The surface this binder covers on sperm-specific class P protein 31, from Caenorhabditis elegans, is a stretch of beta strands bordered by loops and a short helix. Lysines run across it, with valines and a tyrosine offering nonpolar footholds. The binder is a helical miniprotein of 93 residues.

Target sequence: MINIDPPSGDYPASGGSSTHYIVSESESRLAFKVKSSNNESYRVRPVYGFVDAKGKAKLEVNRLAGPAKEDKLVIQYAEVPADETDPKAPFAAGAQQGEVVVKMVAS

Starting binder: SRELRRLFDIIYRAFEEMARAGNFTKSGFNEKMFEYDSEFERIIGDDEIIFELEDAVRDYVDMYEKGEISFDELMRRVRRAVERAYEKYLRRR

Predicted complex (target, then binder):
Amino acid sequence: MINIDPPSGDYPASGGSSTHYIVSESESRLAFKVKSSNNESYRVRPVYGFVDAKGKAKLEVNRLAGPAKEDKLVIQYAEVPADETDPKAPFAAGAQQGEVVVKMVAS
Amino acid sequence: SRELRRLFDIIYRAFEEMARAGNFTKSGFNEKMFEYDSEFERIIGDDEIIFELEDAVRDYVDMYEKGEISFDELMRRVRRAVERAYEKYLRRR
């Protein structure tokens, strides 16, 4: 129901950043949560957010210096009412409509 | 409090699993935190506080792995980190 553009990230092991867009094909507004398999090396902004129906949301990824390796981000998403103000709410309740994986490679 | 105990129990369970797997390392801890992320979120609804807690505990795991602190000292530090994180969350709520 969502796609990530670009679909992967490549970074120097010494550090770097990338900008991605969460692109929604859903008829419903979505909340999203970004989790990383390596929180030591990666910081994302935002960690939680919304994407409008058929819209895009920006995701900024920063890699800190660290050993070369392959990691992933997982973007979980769930439908929310149009008037929802807290993007964490569905995840606190344990809701998840789906997820997308983004491969992150440092070399 | 009950929430404080639950936070501690998640980390302790992660440590038990890491020990059984022979992966008591920073990397093993990163994997467990990725696995248990939702459980932390249900107790502390503040991602900044969760990341700070995770960062602190990861440092202690690294120190333990390097032989710089004992397991008892690791657990004492983890307990204090959990307490600080929960107290910070209560103040912000």

The binder's second helix lays Phe34 across the strands and pairs Asp37 and Glu41 with target Lys33, while its third helix reaches target Asn39, Glu40, Arg43, Val47 and Tyr48. Every structure and effect here comes from a computed prediction of the interface, and none is measured. Each candidate is made from the best design so far, called the baseline.

Is a candidate with Asn30 to Leu, Phe34 to Asn and Gly45 to Glu a weaker or stronger partner for the target? Far weaker, the prediction says. No reliable complex emerges. Phe34 normally rests against target Lys35, Ser36, Ser37, Lys72 and Val74, a patch that a small amide probably cannot cover, though the other edits may share the blame.

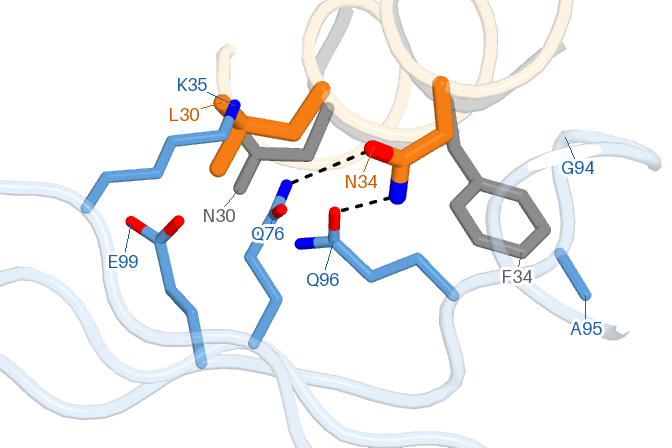
Phe34 to Asn and Asn30 to Leu, with the old binder laid onto the new pose, old side chains gray, new ones orange, and target residues including Lys35, Gln76 and Gln96 blue. In every panel, a dashed line is a polar contact in that particular model; a bond that most other predictions lack is treated as absent in the text.

Should we expect Asp37 to Ser, Asp47 to Pro and Glu54 to Gln to leave binding intact, or change it? Change it, much for the worse in the model. The edits remove acids that pair with target Lys33 and Lys88 and hydrogen bond to target Asn39. The binder's placement becomes uncertain, obscuring which loss matters.

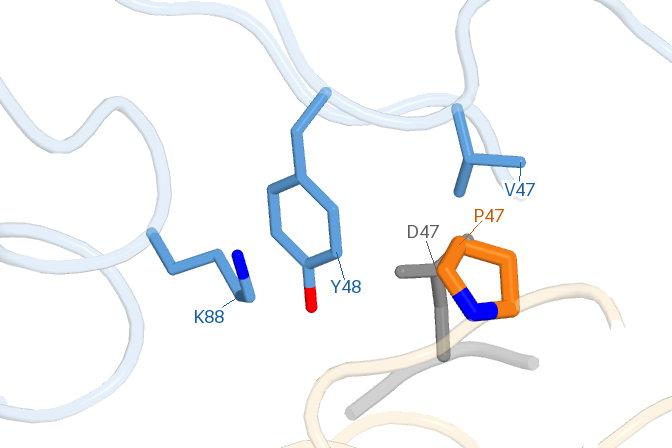
Asp47 to Pro, with target Val47, Tyr48 and Lys88.

Are Asp37 to Ser, Glu41 to Asp and Asp47 to Pro likely to harm binding? No, they are predicted to be neutral, and the baseline stays. Asp41 keeps the bonds to target Lys33 and Tyr48, and Pro47 still lies against target Val47 and Tyr48. Two edits recur from the previous candidate, which casts suspicion on its Gln54.

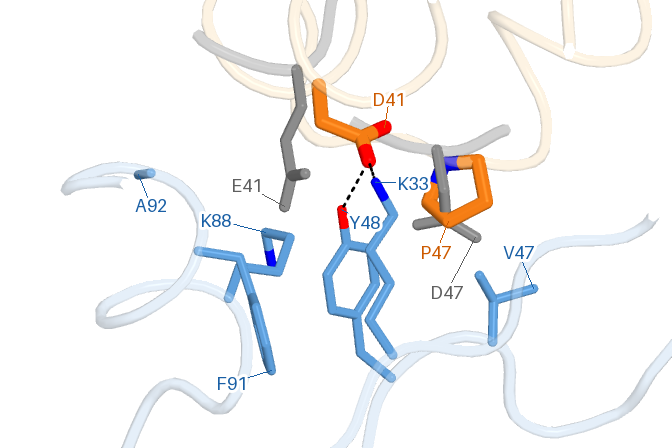
Glu41 to Asp and Asp47 to Pro, with target Lys33, Val47 and Tyr48.

Do Asp37 to Ser, Ser38 to Asp and Glu54 to Phe make a weaker or stronger partner? Much weaker, as modelled, with no dependable pose. Ser38 only grazes target Lys33 in the baseline, and Ser37 has just been tolerated. Either the new acid or the loss of Glu54's hydrogen bond to target Asn39 could be responsible.

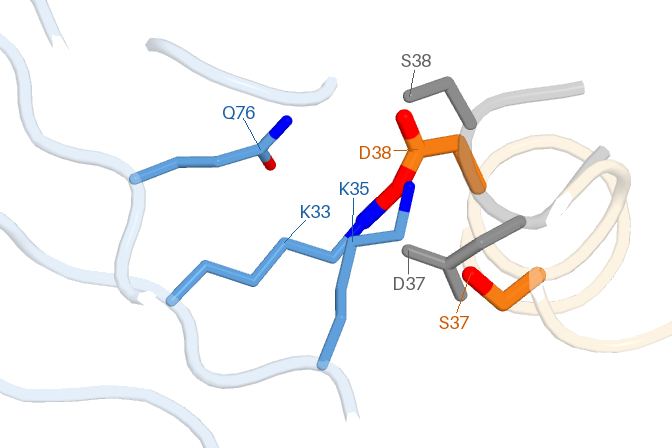
Asp37 to Ser and Ser38 to Asp, with target Lys33, Lys35 and Gln76.

Will Arg58 to Thr alone preserve binding, or change it? Predicted binding drops sharply, and the binder has no clear seat. Arg58 reaches from the third helix to lie against target Glu40. Threonine probably lacks both the length and the positive charge that suit this acidic spot.

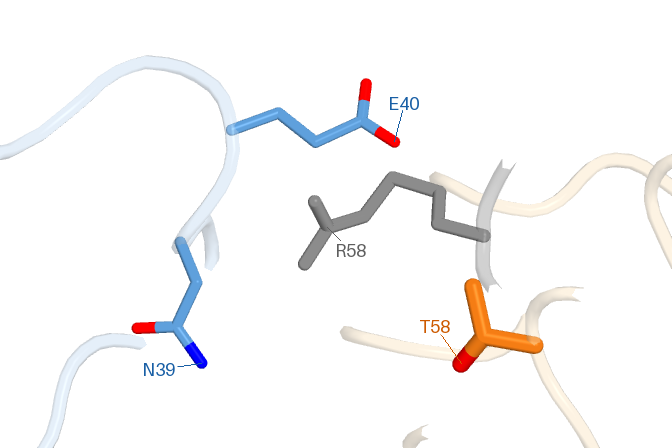
Arg58 to Thr, with target Asn39 and Glu40.

Is Glu54 to Thr likely to be harmful? Yes, the computed harm is large. Glu54 both touches and hydrogen bonds to target Asn39. Threonine may fall short of it, and its branched side chain suits helices poorly, but there is no trustworthy complex to confirm either idea.

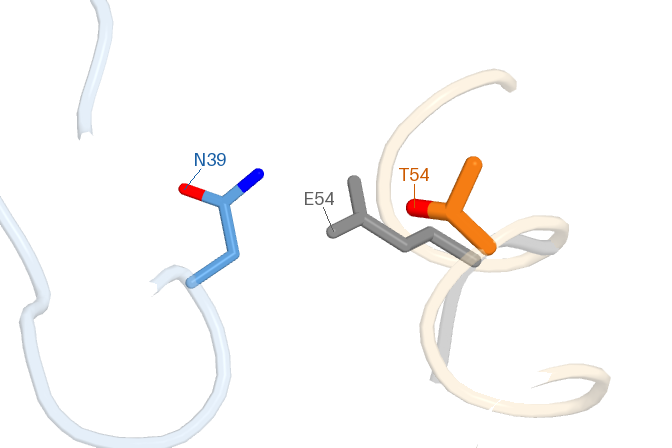
Glu54 to Thr, with target Asn39.

Is the binder weaker or stronger with Lys26 to His, Phe34 to Val and Gly45 to Glu? Far weaker, by prediction, and its position is unresolved. Mostly neutral histidine is a poor substitute in Lys26's salt bridge to target Glu40, and valine offers much less surface than Phe34's ring. Neither effect can be separated from that of Glu45.

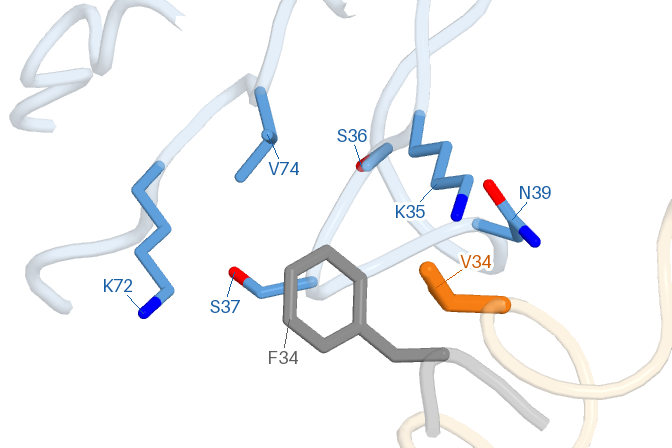
Phe34 to Val, with target Lys35, Ser36, Ser37, Lys72 and Val74.

Should Asp47 to Gln leave binding intact, or change it? Leave it intact, the model suggests, so the edit is not kept. Gln47 gives up the salt bridge to target Lys88 but stays against target Val47 and Tyr48, adding a backbone hydrogen bond to the latter. Packing seems to matter more here than charge.

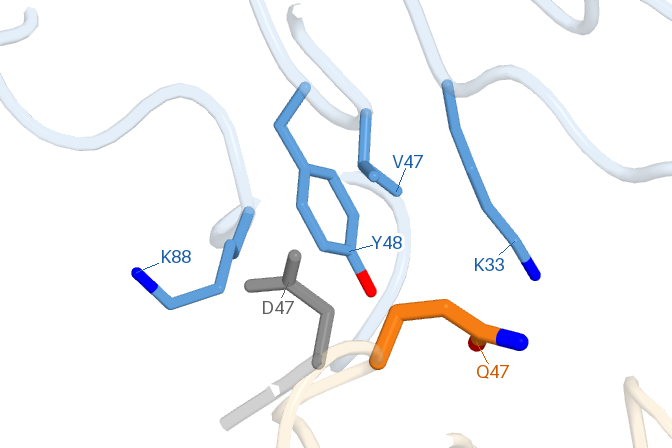
Asp47 to Gln, with target Lys33, Val47, Tyr48 and Lys88.

Are Glu41 to Asp, Asp72 to Glu and Lys88 to Glu, all on the binder, likely to hurt? Yes, modelled binding is worse and the pose unreliable. Asp41 shortens the acid facing target Lys33, a change tolerated earlier. The other two sit on the fourth helix without steady target contacts, so the contacts leave this result unexplained.

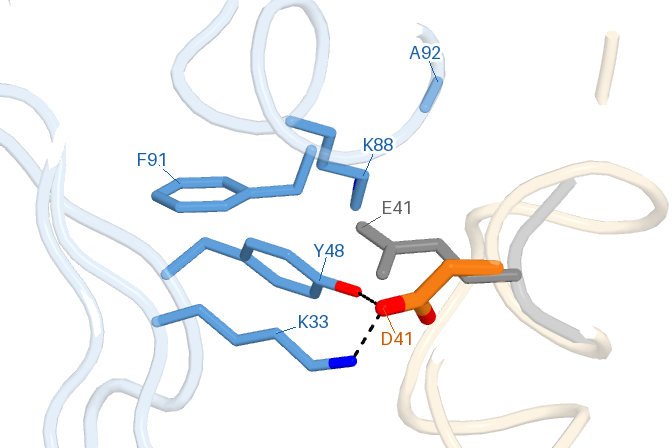
Glu41 to Asp, with target Lys33, Tyr48 and Phe91.

Do Phe24 to Leu, Asp37 to Ser and Glu41 to Asp give a weaker or stronger partner? Apparently neither in the prediction, and the baseline holds. Loop position 24 makes no steady contact either way. Ser37 and Ser38 hydrogen bond to target Lys33 while Asp41 retains a salt bridge to it, plausibly covering for the missing acid.

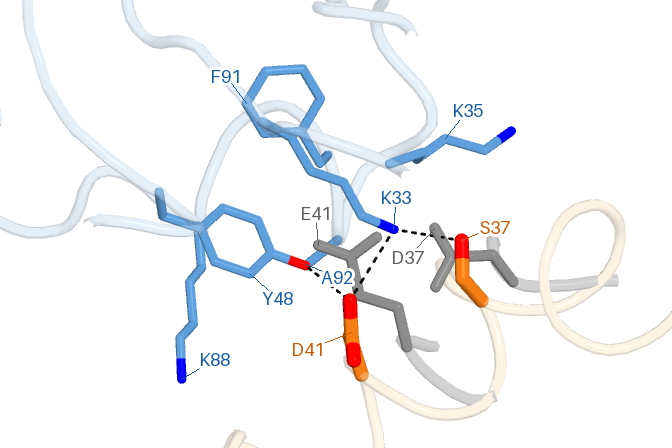
Glu41 to Asp and Asp37 to Ser, with target Lys33, Lys35 and Tyr48.

Should we expect Gly45 to Asp, Phe51 to Gln and Ala56 to Glu to leave binding as it is, or change it? Change it for the better, as computed, and this candidate becomes the baseline. In the loop, Asp45 replaces a backbone hydrogen bond to target Lys88 with a salt bridge. Gln51 trades packing against target Asn39 and Val47 for a hydrogen bond to that asparagine's backbone, while Glu56 has no steady partner. Better polar matching may explain the gain, but no edit is isolated.

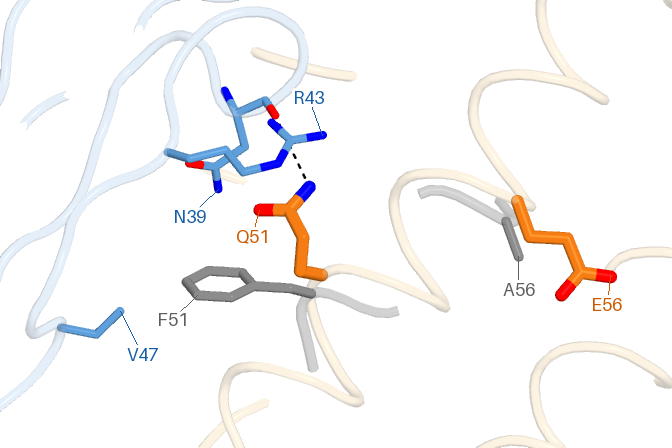
Phe51 to Gln and Ala56 to Glu, with target Asn39, Arg43 and Val47.

Is a candidate with Lys26 to Tyr, Glu54 to Gln and Arg58 to Tyr weaker or stronger? Much weaker, the model indicates, with no settled arrangement. Both positive side chains beside target Glu40 disappear, and a partner of target Asn39 changes. That target loop probably loses too much support at once.

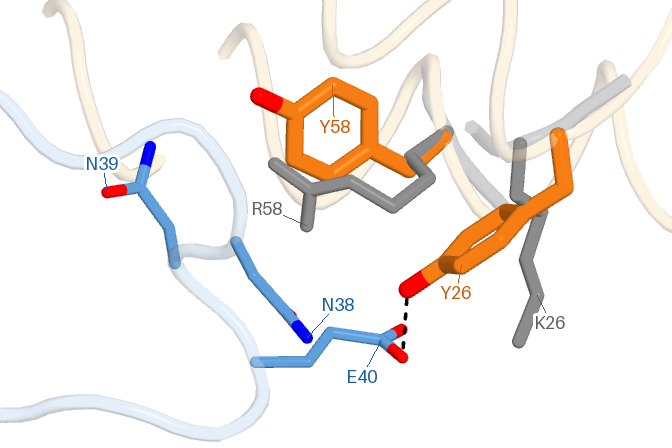
Lys26 to Tyr and Arg58 to Tyr, with target Asn38, Asn39 and Glu40 and the old binder laid onto the new pose.

Will Glu41 to Arg, Gln51 to Phe and Glu54 to Gln preserve binding, or change it? Predicted binding becomes far worse, and the pose doubtful. Arginine puts a positive charge where Glu41 pairs with target Lys33, inviting repulsion. The other edits alter two side chains that hydrogen bond to target Asn39.

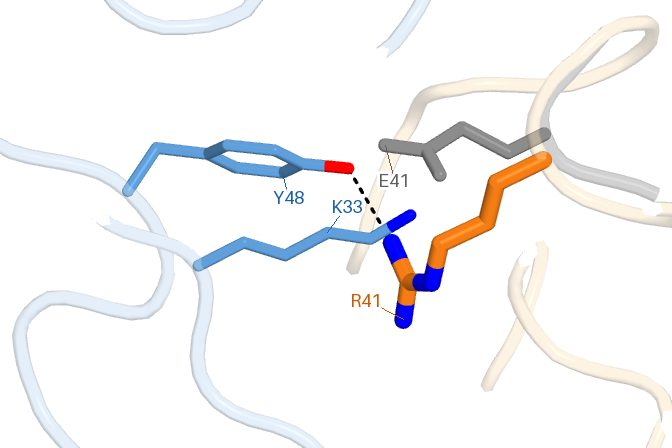
Glu41 to Arg, with target Lys33 and Tyr48.

Are Asp37 to Ala, Glu41 to Asp and Met75 to Lys likely to be harmful? Yes, severely so in the model, which cannot place the binder reliably. Baseline Asp37 pairs with target Lys33 and Lys35, and alanine lacks even serine's hydrogen-bonding group. Met75 has no steady target contact, though a charge there might disturb the fold.

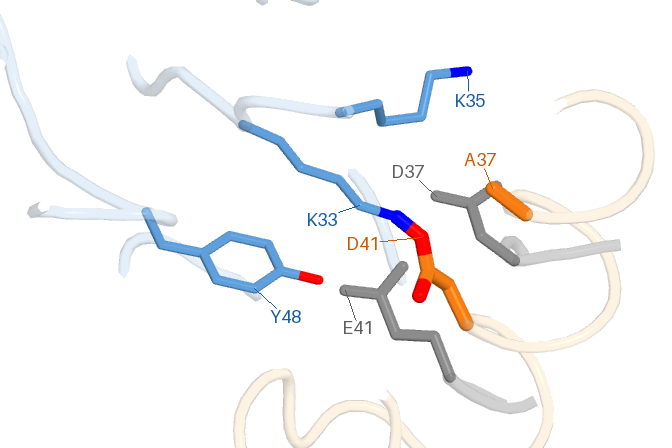
Glu41 to Asp and Asp37 to Ala, with target Lys33, Lys35 and Tyr48.

Do Glu41 to Asp, Asp45 to Gly and Glu54 to Phe weaken or strengthen the partnership? They are predicted to weaken it greatly. They shorten the acid at target Lys33 and remove those serving target Lys88 and Asn39. The costs may add up, but no convincing complex is available to show how.

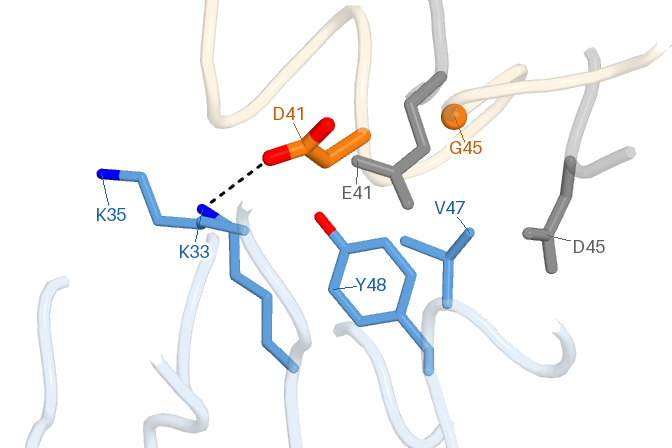
Glu41 to Asp and Asp45 to Gly, with target Lys33, Lys35, Val47 and Tyr48 and the old binder laid onto the new pose.

Is the binder a weaker or stronger partner with Phe8 to Gln, Asp47 to Pro and Glu54 to Phe? Far stronger, by prediction, and all three edits join the baseline. Pro47 lies against target Val47 and Tyr48, where Asp47 meets only the valine, and proline often suits the start of a helix. Phe54 merely brushes target Asn39, and position 8 on the first helix has no steady target contact. Elsewhere, Glu41 gains packing against target Lys33 and Phe91, while salt bridges to target Lys35 and Lys88 vanish. Pro47 and Phe54 each appear in much poorer candidates, so the benefit seems to depend on context, and the contacts only partly explain it.

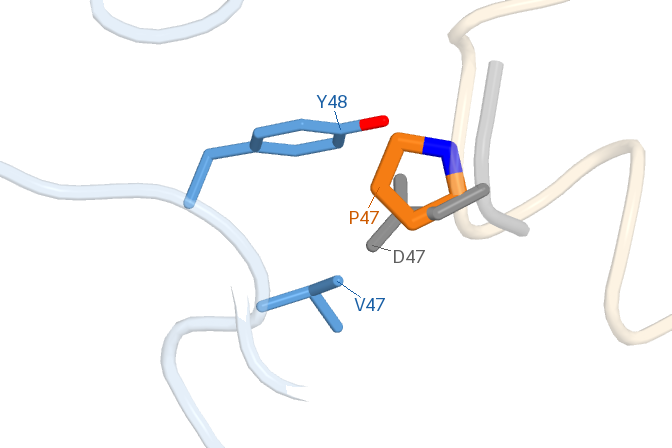
Asp47 to Pro, with target Val47 and Tyr48.

Should Asp45 to Met leave binding intact, or change it? Probably change it for the worse, the model suggests, so Asp45 stays. Methionine still touches target Lys88 and also reaches target Ala92. The extra contact may not repay the loss of a negative charge near the lysine.

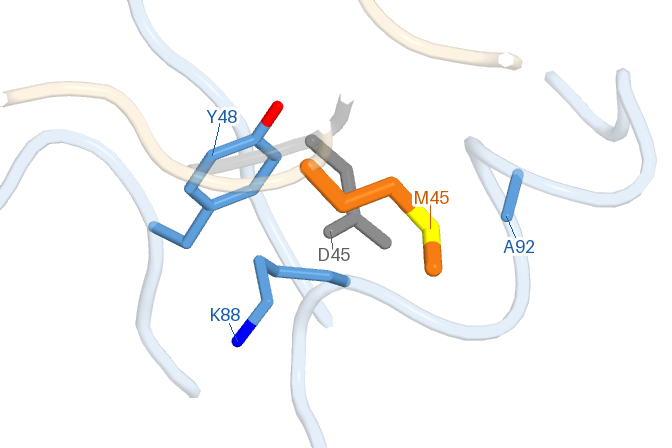
Asp45 to Met, with target Tyr48, Lys88 and Ala92.

Is Glu41 to Asn likely to harm binding? No, it is predicted to help, and the edit is kept. Asn41 still lies against target Lys33, with a hydrogen bond replacing the salt bridge, and lets go of target Tyr48 and Phe91. Meanwhile, Gln51 gains another hydrogen bond to target Asn39. The compact, neutral amide may let the binder settle better, though the local contacts alone do not explain the gain.

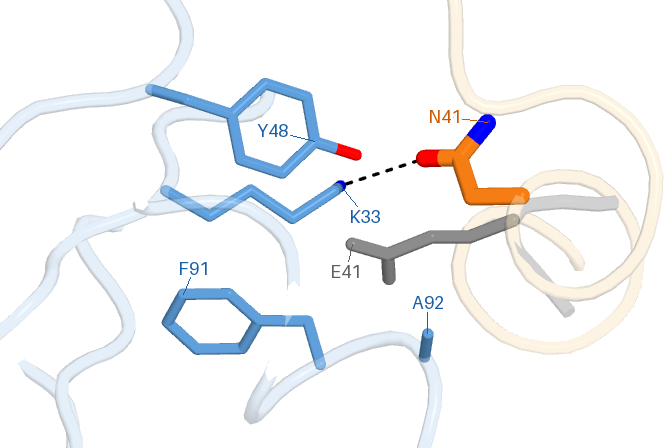
Glu41 to Asn, with target Lys33, Tyr48, Phe91 and Ala92.

That candidate is the best overall, with a confidently modelled interface and far better predicted binding than the start. It carries Phe8 to Gln, Glu41 to Asn, Gly45 to Asp, Asp47 to Pro, Phe51 to Gln, Glu54 to Phe and Ala56 to Glu.

Final binder: SRELRRLQDIIYRAFEEMARAGNFTKSGFNEKMFEYDSEFNRIIDDPEIIQELFDEVRDYVDMYEKGEISFDELMRRVRRAVERAYEKYLRRR

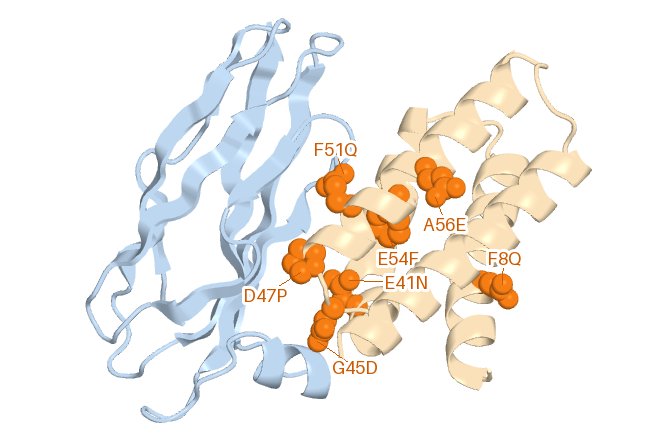
The whole final complex, with the target pale blue, the binder pale orange and side chains that differ from the start as orange spheres.

Along the binder's second helix, the predictions favor a broad aromatic at 34 over the target's strands, an acid at 37 and a small amide at 41 for target Lys33, and a lysine at 26 for target Glu40. In the following loop, aspartate at 45 appears to suit target Lys88.

On the third helix, they favor a residue at 47 that covers target Val47 and Tyr48, a hydrogen-bonding glutamine at 51 for target Asn39, and a long, positive arginine at 58 beside target Glu40. Asp55 pairs with target Arg43 but is never varied, and phenylalanine at 54 succeeds only alongside Gln8 and Pro47. The clearest thing to avoid is threonine at 54 or 58. Methionine at 45 is probably unhelpful, and combined edits also argue against shrinking Phe34, placing alanine at 37 or facing target Lys33 with a positive charge.